Target, the DNA-binding transcriptional repressor MarR from Eubacteriales (possibly a single domain of it): MAEPNQRSKVMGLICDLFSLGMEIQELYLKNSKYKELSMSEMHVIEAVYLEPEATMTNVARRLMVTVGTLTTSVNRIVQKGFLERHKSPTDKRIVLLALTLKGRDALSIHEQFHQRLERIILAPFEGDDYEWVLDRLSVIYRNMQKQRLIYLKQYENKHSK

Starting design, a minibinder of 73 residues: MRLFGPDSNVEENLPRFLRESIREFMRLNRETGDPSKAFRTMFERQSDEFELNPTEIAVKGLILFLIMLRMVP

The site was largely helical. A nonpolar stretch of the target, comprising V10, M11, I14, C15, F18 and M22, received F39 and F43 from the binder's second helix and I57, L62 and F65 from its third. Polar contacts lay around it: binder D48 paired with target R7, binder S36 hydrogen-bonded to target S19, and binder R70 formed salt bridges with target E46 and E111. The binder's first helix rested against target F18, M64, M144 and Q147.

All structures and binding effects described here were computed, and only experiments could confirm them. Each variant was compared with the reference, the best design up to that point, which at first was the starting design.

## Variant 1: P73I

With P73I, at the binder's last residue, predicted affinity was much lower. The proline had rested against target S40, next to binder V72, whose backbone hydrogen-bonded to target H43. The variant could not be placed reliably on the target, so its contacts were unknown. Proline restricts the backbone, and releasing it may have unsettled the tail in this sequence. The substitution was set aside.

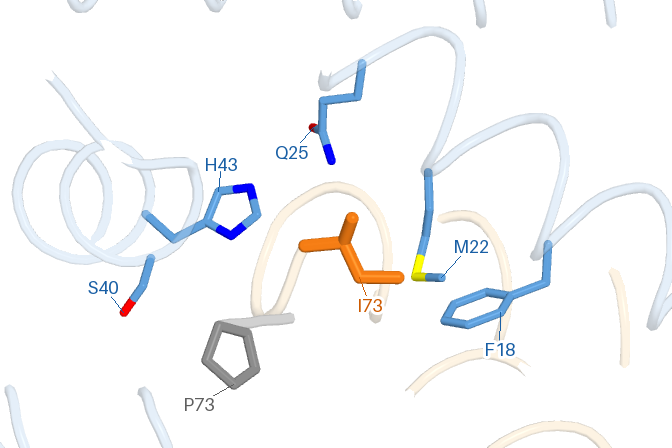
P73I laid onto the earlier design's pose near target F18, M22, S40 and H43, with the old side chain gray, the new one orange and target residues blue. Only one of the repeated predictions is pictured each time, with dashes for its possible hydrogen bonds; a bond that most other predictions lack is treated as absent in the text.

## Variant 2: F43I

F43I, in the second helix, was expected to give a weaker binder. The phenylalanine had lain against target M11 and I14, whereas the isoleucine variant had no dependable binding geometry. Isoleucine is also nonpolar, but it is shorter and branches close to the backbone, so it probably could not cover the same surface. F43 stayed.

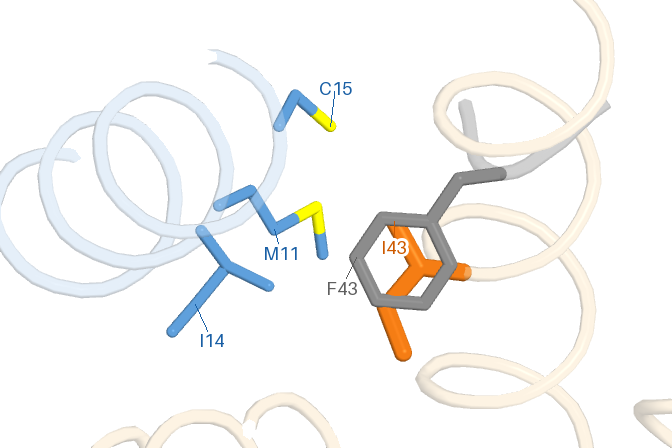
F43I with target M11, I14 and C15.

## Variant 3: I22F

Predicted affinity fell with I22F, in the first helix. Both side chains contacted target M64, so the larger ring found no new partner. Elsewhere, binder L69 gained contact with target F18 but lost its side-chain packing against target Q25 and H114. The extra bulk may have shifted how the third helix sat, and the reference kept its isoleucine.

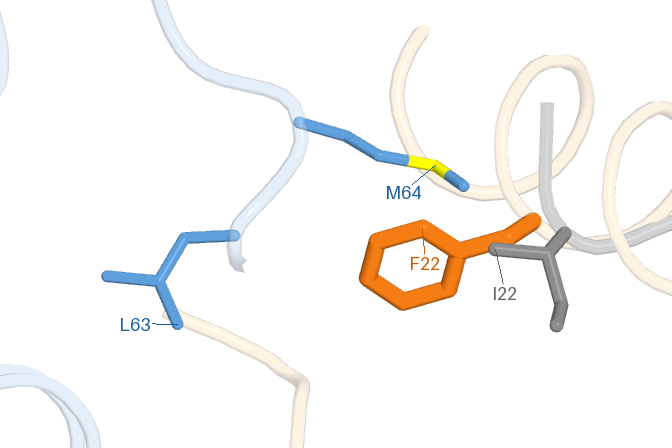
I22F beside target L63 and M64.

## Variant 4: E11A and R70N

Together, E11A and R70N were expected to hurt binding severely. Binder E11, in the first helix, had only grazed target V139 and N143. Binder R70, at the end of the third, had formed salt bridges with target E46 and E111, lain against target H114 and hydrogen-bonded through its backbone to target H43.

No reliable complex emerged. Asparagine has neither the charge nor the reach of arginine, which made loss of the salt bridges the likelier cause, although neither substitution was tested alone. Both were dropped.

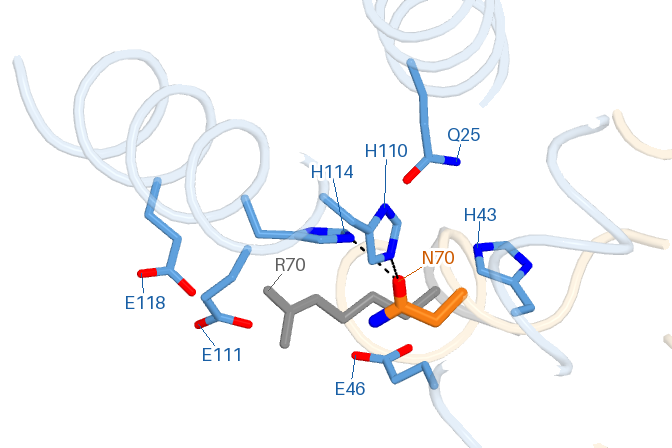
R70N among target H43, E46, E111 and H114.

## Variant 5: G61M

The G61M variant was expected to be a far weaker binder. Glycine 61, in the third helix, had made only marginal contact with target I14, and with methionine the binding mode became uncertain. A small residue with little contact does not always mark a cavity to be filled. Here the lack of a side chain may have let the helix approach the target closely, and G61 was retained.

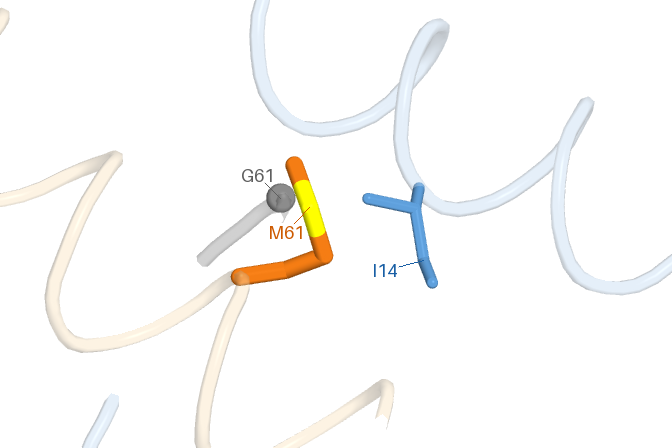
G61M next to target I14.

## Variant 6: L14M

L14M left predicted affinity essentially unchanged. This leucine in the first helix had brushed target I140, while the more flexible methionine settled against target M144. The new nonpolar contact brought no evident benefit, perhaps because it lay outside the main binding surface. The reference remained as it was.

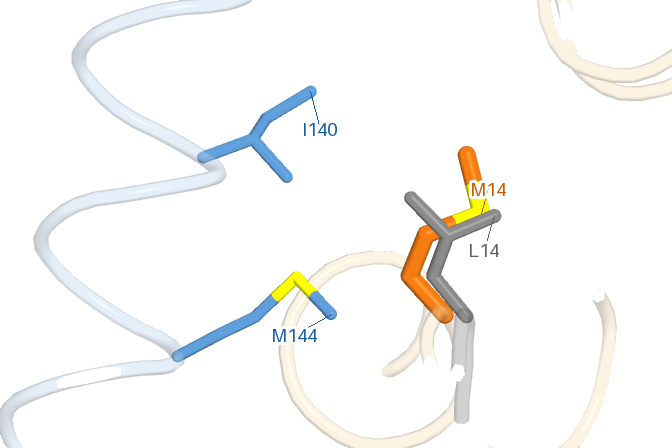
L14M with target I140 and M144.

## Variant 7: R19S

R19S, also in the first helix, was expected neither to help nor to hurt. The arginine had been in slight contact with target M64 and Y151, and the serine had no persistent target partner. Removing a long, charged side chain apparently cost little when it had formed no salt bridge with the target. The substitution was not carried forward.

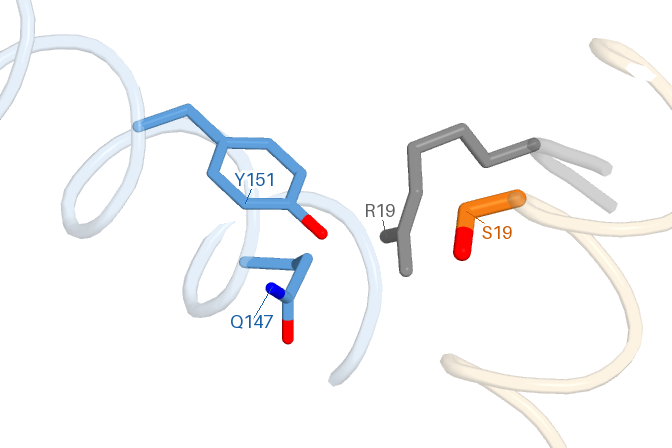
R19S near target Q147 and Y151.

## Variant 8: S36L

Predicted affinity was lower for S36L, near the start of the second helix. The serine had hydrogen-bonded to target S19, and the leucine variant could not be positioned with confidence. A leucine side chain can neither donate nor accept a hydrogen bond, so it may have left the target hydroxyl covered but without a partner. The serine was kept.

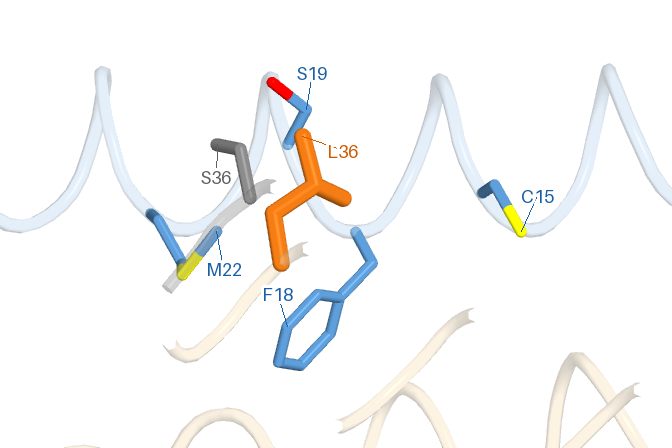
S36L with target C15, F18, S19 and M22.

## Variant 9: A58I

A58I, in the third helix, was expected to hurt. The alanine had lightly touched target V10 and I14, and the variant gave no trustworthy pose. Although isoleucine matched the nonpolar character of these neighbors, it may have been too bulky. As with binder G61, about one turn along the same helix, the smaller residue was preferred and retained.

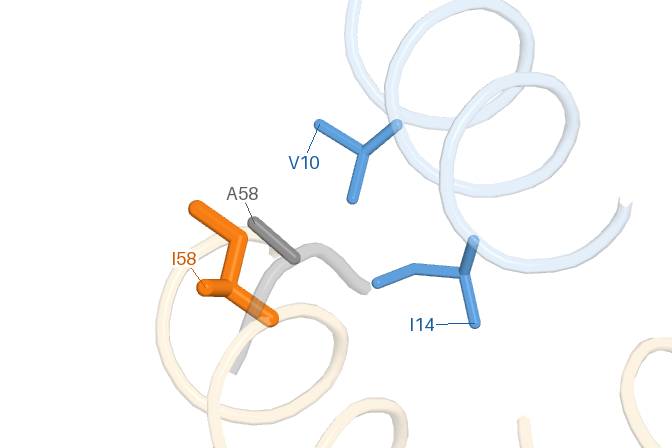
A58I facing target V10 and I14.

## Variant 10: S47V

With S47V, toward the end of the second helix, predicted affinity stayed about level. The serine's backbone had hydrogen-bonded to target R7. The valine lacked that bond but made a nonpolar contact with target M11. The gain and loss may have offset each other, or both may have been minor. The reference kept S47.

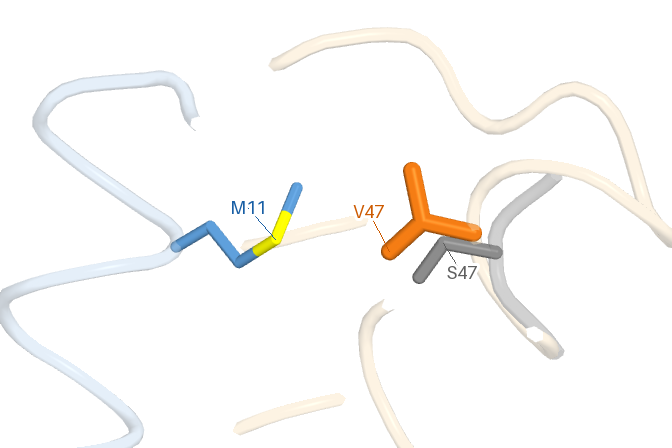
S47V beside target M11, with the old binder laid onto the new pose.

## Variant 11: S36L and F65L

The pairing of S36L with F65L was expected to yield a weaker binder. Binder S36 had supplied the hydrogen bond to target S19, while binder F65, in the third helix, had fitted against target L17, F18 and I121. The variant's placement was too uncertain to assign contacts. Leucine offers less surface than phenylalanine, but S36L had already been unfavorable alone, so the effect of F65L remained unresolved. Neither was adopted.

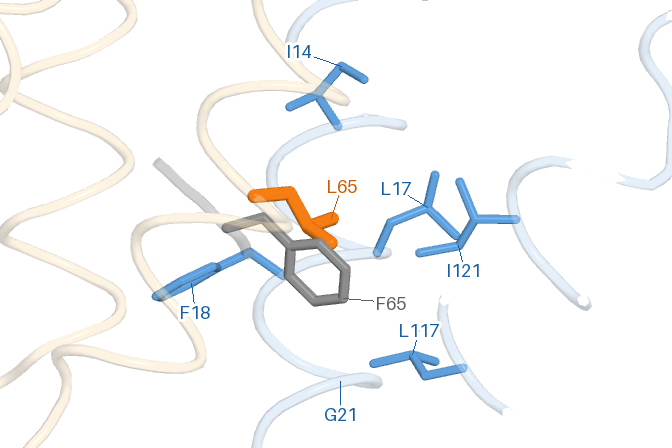
F65L among target I14, L17, F18 and I121.

## Variant 12: L66R

L66R, in the third helix, was expected to give a stronger binder. The leucine had scarcely reached target I121, whereas the arginine formed a salt bridge with target E118. Arginine carries its positive charge at the end of a long, flexible chain, which suits an acidic partner just beyond a nonpolar patch. This added pairing plausibly explained the improvement, and the variant became the reference.

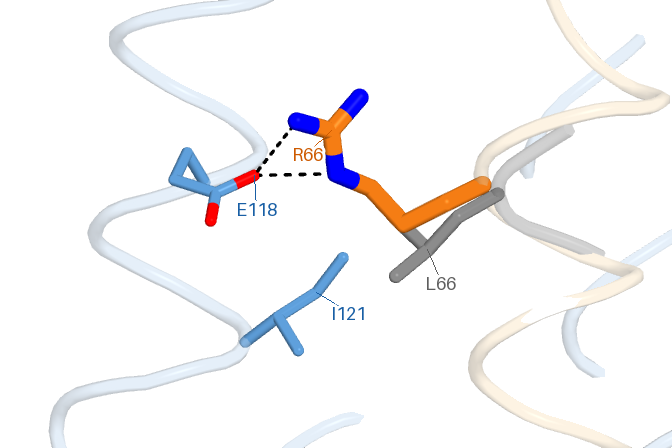
L66R with target E118 and I121.

## Variant 13: M68A and P73I

Predicted affinity rose when M68A and P73I were introduced together. In the third helix, binder M68 had only skimmed target F18, but the smaller alanine sat against it. At the terminus, the proline's faint contact with target S40 gave way to an isoleucine contact with target L63. Binder P35 and L69 also gained contact with target F18, and binder R30 hydrogen-bonded to the backbone of target M64. The backbones of binder L69 and R70 lost their hydrogen bonds to target H43.

Removing the methionine may have let the binder close around target F18 and opened a nonpolar site to the tail. However, M68A was never tested alone, and P73I had been strongly unfavorable in the starting design, which also lacked R66. The credit therefore belonged to the pair in this background. Both were carried into the new reference.

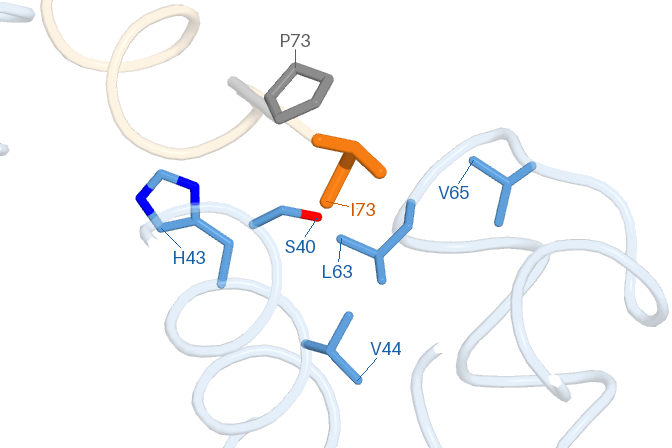
P73I with target S40, H43, L63 and V65.

## Variant 14: M26K

M26K, in the first helix, was expected to weaken binding greatly. Both methionine and lysine contacted target M64. The hydrogen bond from binder R30 to that residue's backbone disappeared, while the backbone bond from binder S47 to target R7 returned. These changes did not fully explain so large an effect. One possibility was that lysine brought a charge into nonpolar surroundings, near the like charge of target R62. M26 was retained.

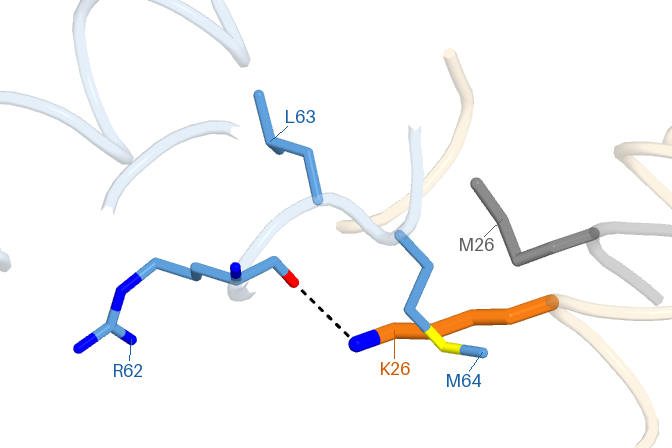
M26K beside target R62, L63 and M64.

## Variant 15: F39Y

Predicted affinity dropped sharply with F39Y, in the second helix. The phenylalanine had nestled against target I14, C15 and F18, at the center of the nonpolar stretch, and no convincing complex was obtained with tyrosine. The added hydroxyl probably lacked either room or a hydrogen-bonding partner there. The substitution was discarded.

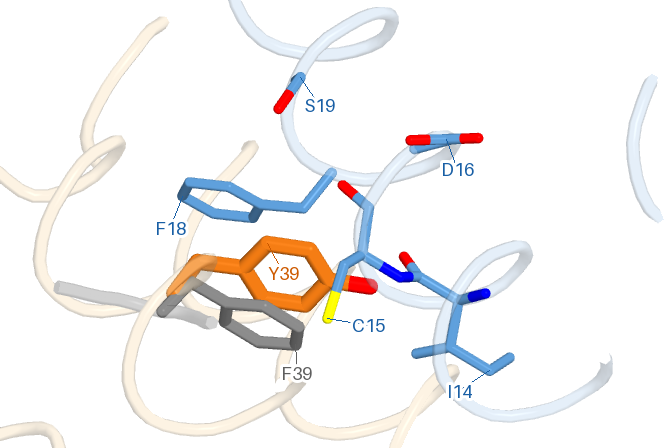
F39Y laid onto the earlier design's pose, with target I14, C15, F18 and S19.

## Variant 16: S36N

The S36N variant was expected to be a stronger binder. Asparagine preserved the hydrogen bond to target S19 and also pressed against that residue. Since the similarly sized leucine had been unfavorable in an earlier background, the position appeared to accept extra bulk when the side chain remained polar. The binder also shifted on the target, so the gain may not have been purely local. This variant became the reference.

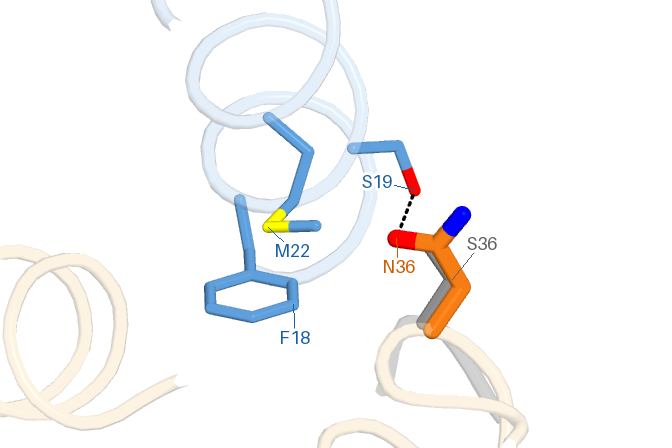
S36N with target F18, S19 and M22.

## Variant 17: F39L

F39L was expected to hurt binding badly. It removed the ring that had contacted target I14, C15 and F18, and the resulting pose was unreliable. Leucine preserved the nonpolar character but not the size or flat shape. Taken with F39Y, this suggested a close fit that tolerated neither a smaller aliphatic group nor an added hydroxyl. F39 stayed.

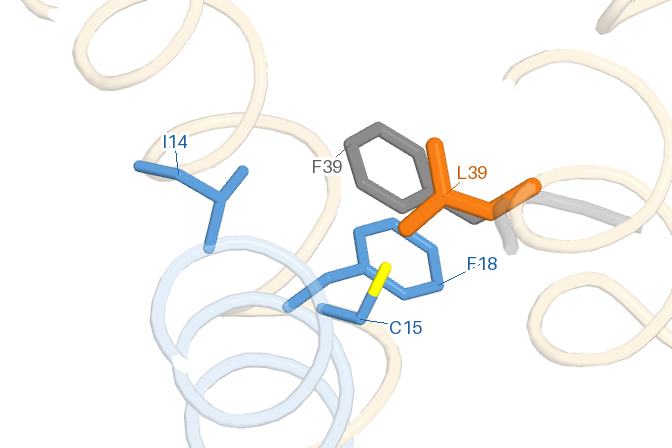
F39L laid onto the earlier design's pose, with target I14, C15 and F18.

## The final design

The best design was variant 16, which carried S36N, L66R, M68A and P73I. Its predicted affinity was much higher than that of the starting design, and its interface was modelled with confidence.

Final sequence: MRLFGPDSNVEENLPRFLRESIREFMRLNRETGDPNKAFRTMFERQSDEFELNPTEIAVKGLILFRIALRMVI

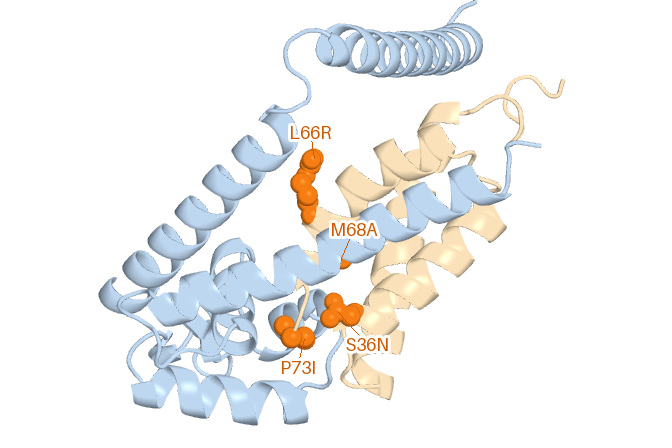
The whole final complex, with the target pale blue, the binder pale orange and side chains that differ from the start as orange spheres.

## What the target favored

The predictions favored close nonpolar packing over target M11, I14, C15 and F18. Phenylalanine was preferred at binder position 43 and especially at 39, with small residues at 58 and 61 facing target I14. Binder F25, P35, I57, L62, F65, L69 and V72 completed this surface, though their individual contributions were not isolated. Beside target M64, binder M26 was favored over lysine. Binder A68 and I73, against target F18 and L63, were supported only as a pair.

Around this core, the predictions favored polar side chains with definite partners: asparagine at binder position 36 for target S19, and arginine at 66 for target E118. Binder R70, paired with target E46 and E111, was probably also worth preserving, while the salt bridge from binder D48 to target R7 remained in the final design but went untested. The substitutions tried at binder positions 14, 19 and 47 made little predicted difference. The changes to avoid were added bulk at 22, 58 or 61, a positive charge at 26, leucine at 36, I73 on its own in the starting sequence, and the tested replacements for the rings at 39 and 43.